# Reshaping an antibody against ribosomal protein uL10

A glutamate sits in a loop of the target, its negative charge right next door to a greasy strand leucine. The target is large ribosomal subunit protein uL10 from a Gemmatimonadota bacterium, and the binder facing this mixed surface is an antibody Fv. All structures and outcomes here come from computation, not from experiment.

Target sequence: MTREEKQAFVAEMRDRLSRTEAIFLTDFTGLNVQAMTSLRREVKKVDGEFLVVKNRLLRRAMAETEMPDVSSYLTGPTGVVFTDESVVGAARVVVDFAKENDDRPVFKVGVLETNVLEPEDIVRVSRLPSREELLSEIAGALGGPTSALVAALTGKTQEMAGLIDALRETLESQGSGS

Starting design: VH: QVQLQESGPGLVAPSQSLSITCTVSGFSLVEYAVNWVRQPPGKGLEWLGMIGILGNTYYNSALKSRLSISKDNSKSQVFLKMNSLHTDDTARYYCARRSKKVMRYWGQGTTVTVSS VL: DIVLTQSPASLSASVGETVTITCRASGNINNLLAWYQQKQGKSPQLLVYYASNLADGVPSRFSGSGSGTQYSLKINSLQPDDFGSYYCQHGRGYSTFGGGTKLEIK

Numbering runs sequentially along each chain. Binder residues are marked VH or VL, and unmarked residues are the target's. Each step modifies the incumbent, the best design so far.

Initially, VH N56 and VH Y58 meet that glutamate, E113, while VH I53 and VH L54 cover L112. VH R98 and VH K101 form salt bridges with E21.

## Step 1: VH S99→R

VH S99→R leaves predicted binding about the same. Neither side chain at this CDR-H3 position holds a steady target contact. Elsewhere, new hydrogen bonds to R131 may offset losses such as the bridge from VH K101 to E21. The starting design stays.

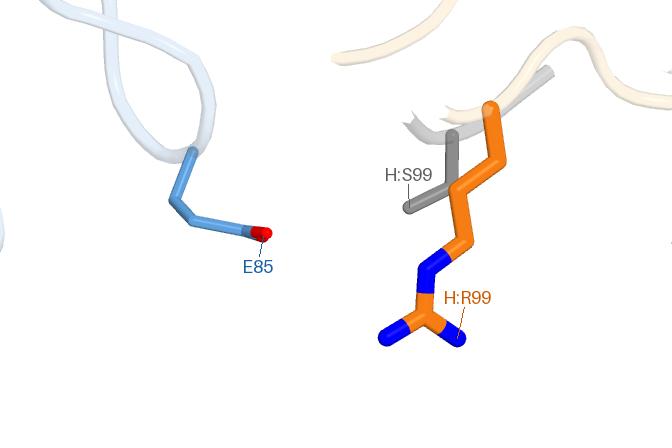
VH S99→R near E85, with the old side chain gray, the new one orange and the target blue. In every panel, a dashed line is a polar contact in that particular model; the text counts only contacts that most of the models share.

## Step 2: VH N56→D

With VH N56→D, the design is predicted to bind better and becomes the incumbent. The CDR-H2 asparagine hydrogen-bonds to E113 and rests against L171, whereas aspartate only grazes N115.

The gain probably comes from the accompanying shift in pose: VH R98 and VH K101 now form salt bridges with E113, and VH Y32 hydrogen-bonds to E85.

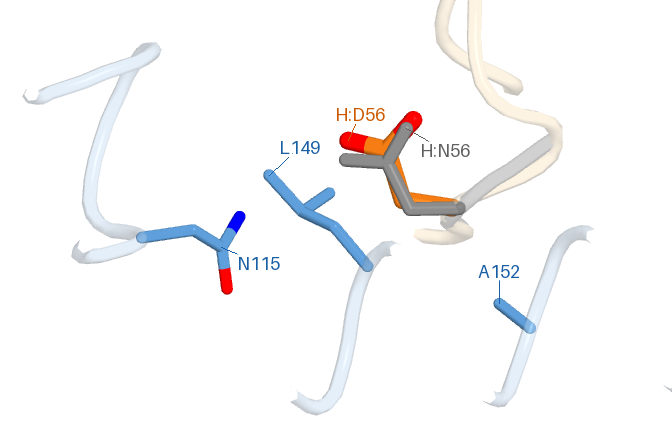
VH N56→D with N115, L149 and A152, the old binder overlaid on the new pose.

## Step 3: VL G93→N

VL G93→N is predicted to impair binding and is dropped. This CDR-L3 glycine hydrogen-bonds to E113 through its backbone, while asparagine merely leans against it. The pose moves, separating VH R98 from E113 and bringing VH D56 close to that like charge, where repulsion is likely.

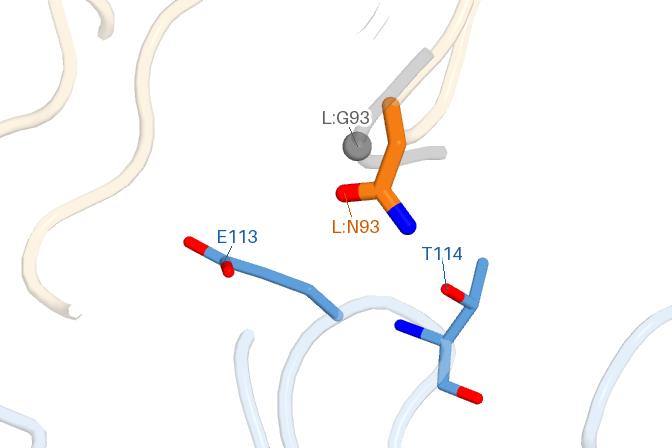
VL G93→N beside E113 and T114.

## Step 4: VH K101→V

The VH K101→V variant is expected to be a weaker binder, so lysine stays. From CDR-H3, it bridges to E21 and E113 and hydrogen-bonds to the T20 backbone. Short, uncharged valine offers no such side-chain chemistry and only skims S18 through E21.

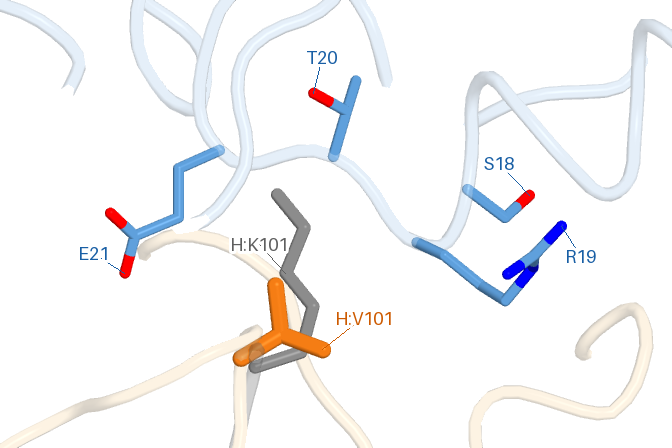
VH K101→V with S18, R19, T20 and E21, the old binder overlaid on the new pose.

## Step 5: VL N30→E and VL L32→Y

Together, VL N30→E and VL L32→Y are predicted to impair binding severely, and neither is kept. In the incumbent's CDR-L1, VL N30 hydrogen-bonds to R14 and the E64 backbone, both in helices, while VL L32 brushes S18. The variant cannot be placed reliably on the target, so there are no new contacts to explain the loss.

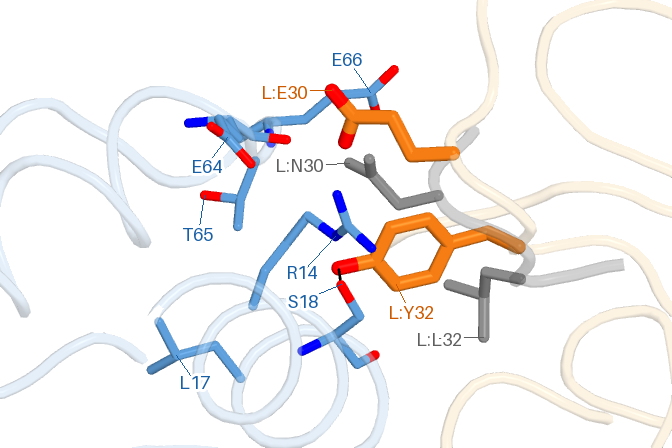
VL N30→E and VL L32→Y near R14, S18, E64 and E66.

## Step 6: VH L54→E and VL L32→Y

A design with VH L54→E and VL L32→Y is predicted to bind far worse and is discarded. Its pose is uncertain. VH L54 in CDR-H2 normally nestles against L112 and V125, a nonpolar patch where burying a charge could be costly. However, the tyrosine also appears in step 5 and may be responsible.

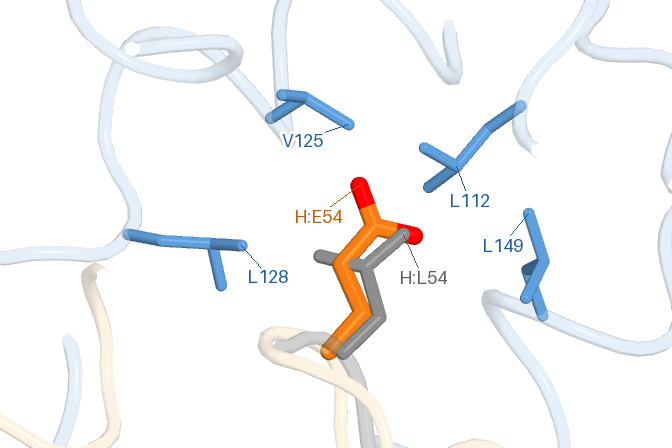
VH L54→E overlaid on the earlier pose, with L112, V125, L128 and L149.

## Step 7: VH L54→Y and VH R98→P

Pairing VH L54→Y with VH R98→P is expected to give a much weaker binder, and the incumbent stands. No dependable pose emerges. Tyrosine may crowd L112, while proline cannot reproduce arginine's bridges to E21 and E113 and may distort CDR-H3. The effects cannot be separated.

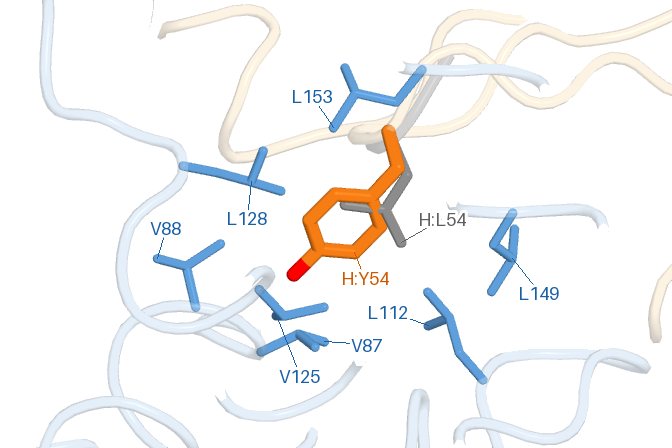
VH L54→Y overlaid on the earlier pose, near V87, V88, L112 and V125.

## Step 8: VH L54→W and VH K100→D

VH L54→W plus VH K100→D is predicted to bind much worse, so both are left behind. Again the placement is unresolved. Tryptophan may be too bulky for leucine's patch, and aspartate puts a negative charge where the VH K100 backbone bonds to acidic E21. Either could hurt.

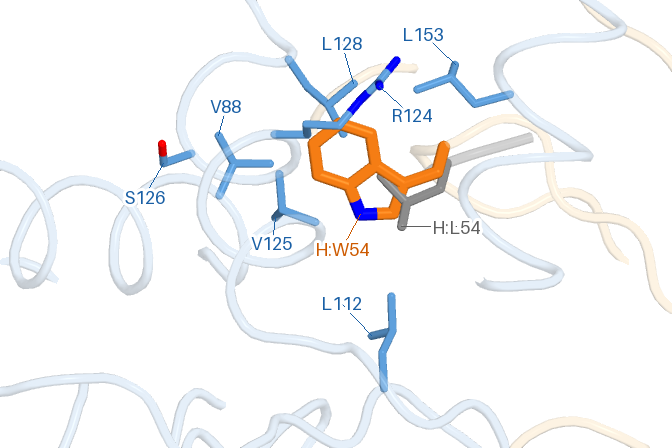
VH L54→W overlaid on the earlier pose, near V88, L112, V125 and L128.

## Step 9: VH Y32→R and VH L54→I

Combining VH Y32→R and VH L54→I is predicted to improve binding, and both enter the incumbent. In CDR-H1, tyrosine offers E85 a hydrogen bond. Arginine lies along that loop glutamate, bonds to its backbone and pairs with its charge.

In the shifted pose, isoleucine keeps L112 but lets go of V125. The salt bridge is a plausible contributor, though neither change is tested alone.

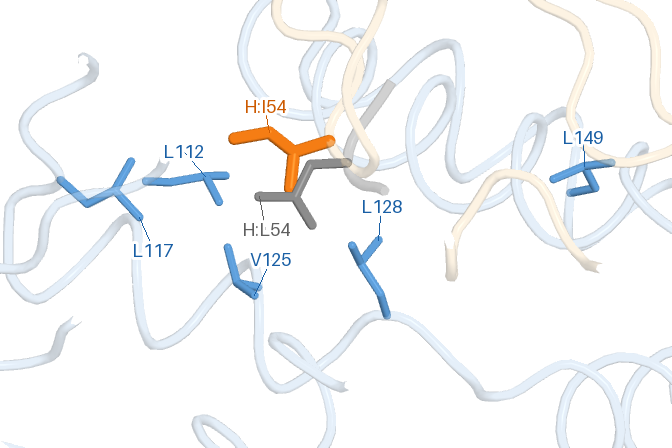
VH L54→I among L112, L117, V125, L128 and L149.

## Step 10: VH R98→Q

Predicted binding is essentially unchanged by VH R98→Q, which is not adopted. Salt bridges to E21 and E113 give way to a hydrogen bond with E113, and VH E31 settles against R131. The arginine's charge seems dispensable, perhaps because forming a salt bridge means giving up favorable interactions with water.

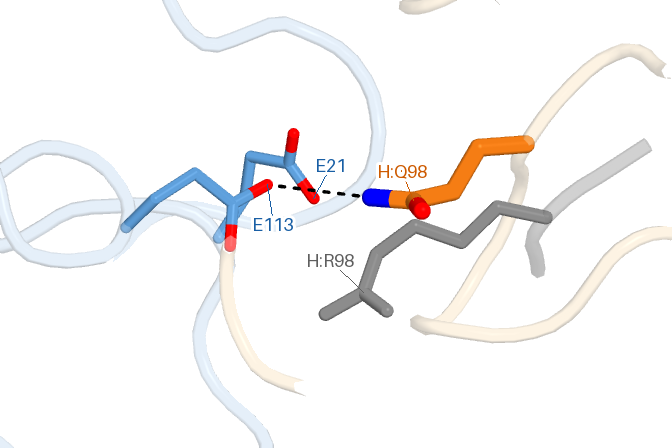
VH R98→Q with E21 and E113.

## Step 11: VL G93→R

With VL G93→R, the antibody is predicted to bind worse, so glycine remains. Arginine reaches the E66 backbone and lies against E113 and T114, but glycine's backbone bond to E113 disappears. As the pose moves, VH K101 loses its E113 bridge, and VL N30 loses its R14 packing and E64 bond. The added contacts apparently fail to compensate.

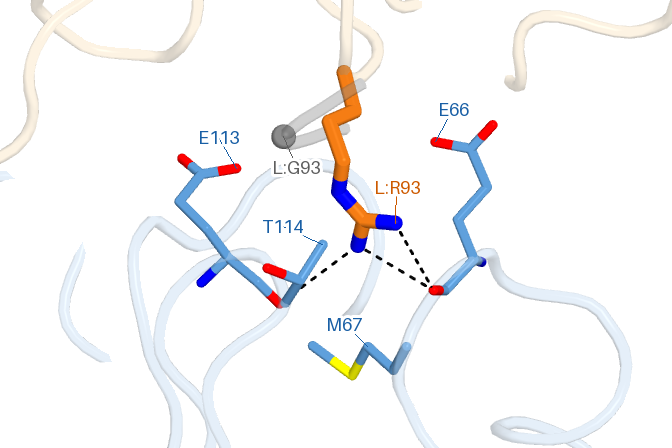
VL G93→R beside E66, M67, E113 and T114.

## Step 12: VH R98→K and VL R92→G

VH R98→K with VL R92→G is expected to bind about as well as the incumbent, which stays. Lysine retains the bridge to E113 but not to E21. Glycine gives up the CDR-L3 arginine's hydrogen bonds to the L17, S18 and T20 backbone, along with its M67 contact. The contacts do not explain why these losses cost so little.

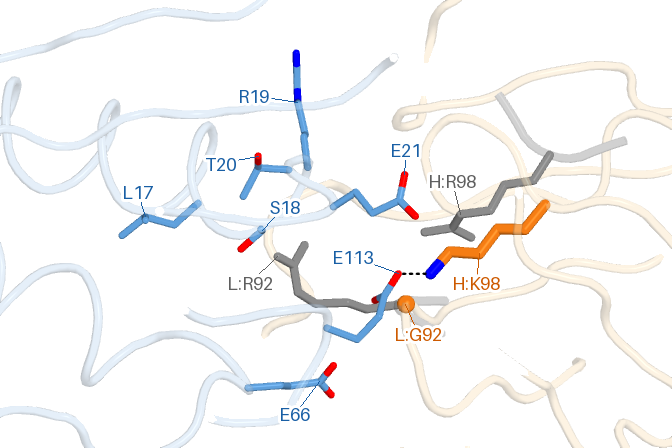
VL R92→G and VH R98→K with L17 through E21, E66 and E113.

## Step 13: VH I54→M

VH I54→M makes little difference to predicted binding, and isoleucine is retained. Methionine extends beyond L112 to L117 and V125. The cost of ordering a flexible side chain may cancel the benefit of that wider reach.

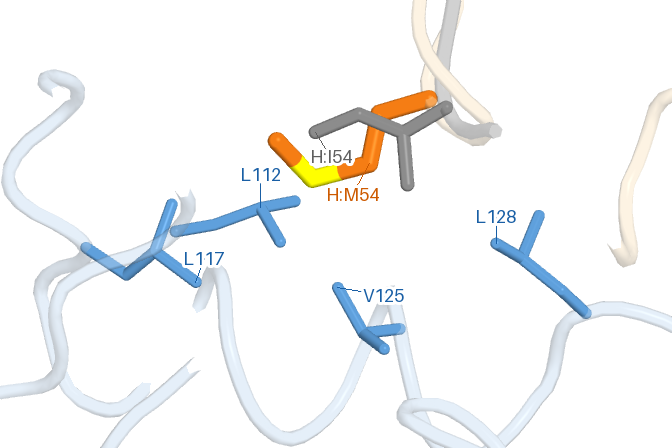
VH I54→M among L112, L117, V125 and L128.

## Step 14: VH R98→S and VL R92→W

The design carrying VH R98→S and VL R92→W is expected to be a stronger binder and takes over as incumbent. Tryptophan trades arginine's hydrogen bonds for one to the E113 backbone, spreading its ring across S18, T65, E66, M67 and E113.

Serine hardly reaches E21, leaving the old bridges behind, and VH K101 also loses its E113 bridge. Meanwhile, VH K100 gains contact with R19 and a backbone bond to E21. Broad packing may outweigh charge pairing here, but the credit belongs to the pair.

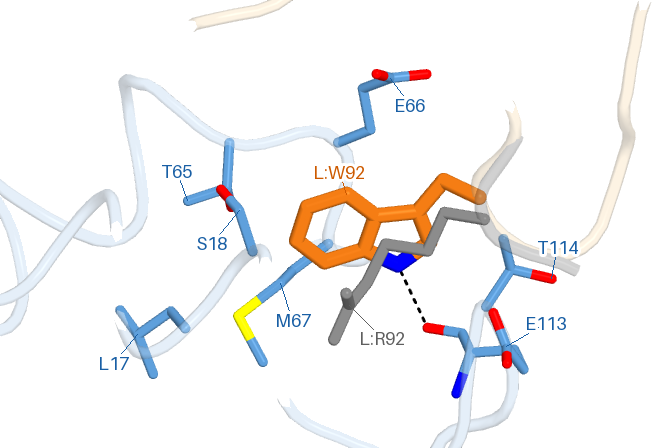
VL R92→W with S18, T65, E66, M67 and E113.

## Step 15: VH G26→Y

After VH G26→Y, predicted binding holds level, and the change is set aside. Tyrosine, like glycine, scarcely meets R131, suggesting that this CDR-H1 position is peripheral. A new contact between VH R32 and E21 brings no evident benefit.

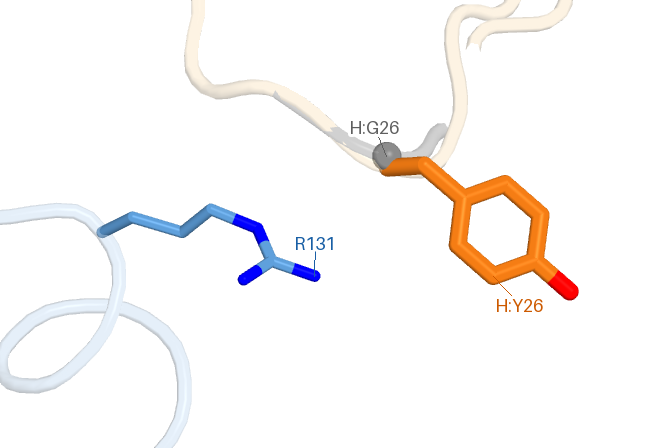
VH G26→Y near R131, the old binder overlaid on the new pose.

## Step 16: VL H90→K and VL G93→H

VL H90→K and VL G93→H are predicted to impair binding sharply, and the incumbent stands. VL H90 rests against E66 and hydrogen-bonds to it, whereas lysine makes only glancing contact despite its complementary charge.

VL H93 touches E113 and T114 but lacks glycine's backbone bond, and VL W92 loses its own bond to E113. This echoes the other replacements of VL G93, although the lysine may share the blame.

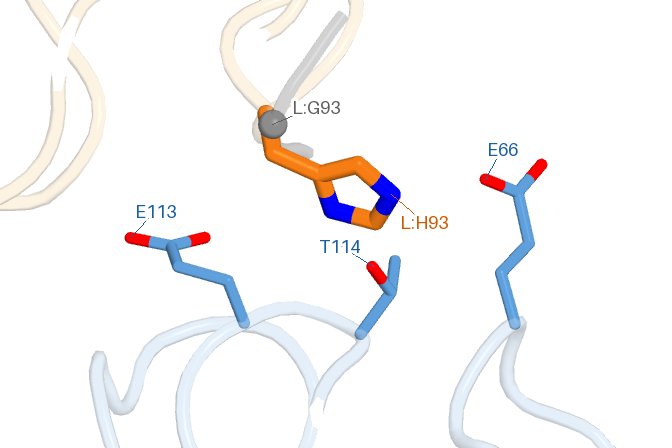
VL G93→H with E66, E113 and T114, the old binder overlaid on the new pose.

## The final design

The best design overall comes from step 14 and is predicted to bind far better than the start, with a confidently modelled interface. It carries VH Y32→R, VH L54→I, VH N56→D, VH R98→S and VL R92→W.

Final sequence: VH: QVQLQESGPGLVAPSQSLSITCTVSGFSLVERAVNWVRQPPGKGLEWLGMIGIIGDTYYNSALKSRLSISKDNSKSQVFLKMNSLHTDDTARYYCARSSKKVMRYWGQGTTVTVSS VL: DIVLTQSPASLSASVGETVTITCRASGNINNLLAWYQQKQGKSPQLLVYYASNLADGVPSRFSGSGSGTQYSLKINSLQPDDFGSYYCQHGWGYSTFGGGTKLEIK

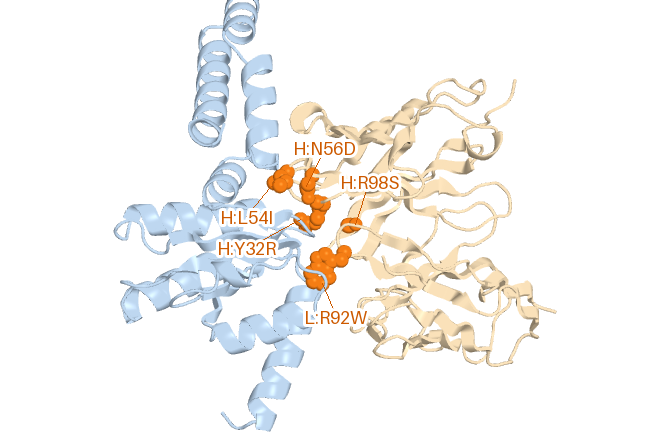
The final complex, with the target pale blue, the binder pale orange and the changed side chains as orange spheres.

## What this target wants

The predictions favor a close fit around the E113 loop: a broad aromatic ring at VL 92, paired here with serine at VH 98, and glycine at VL 93 to preserve its backbone bond. VH D56 and VH Y58 hydrogen-bond to neighboring N115, while L112 suits medium-sized nonpolar side chains at VH 53 and VH 54.

Positive charge is favored selectively. Arginine at VH 32 complements E85, and lysine at VH 101 reaches the T20 backbone, yet VH 98 can be neutral. VH K100, VL N30 and VL H90 supply further hydrogen bonds to E21, E64 and E66, respectively.

The predictions argue against replacing VL G93 or shortening VH K101 to valine. More tentatively, because these changes come only in pairs, they disfavor acidic or aromatic residues at VH 54, proline at VH 98, acids at VH 100 or VL 30, tyrosine at VL 32 and lysine at VL 90.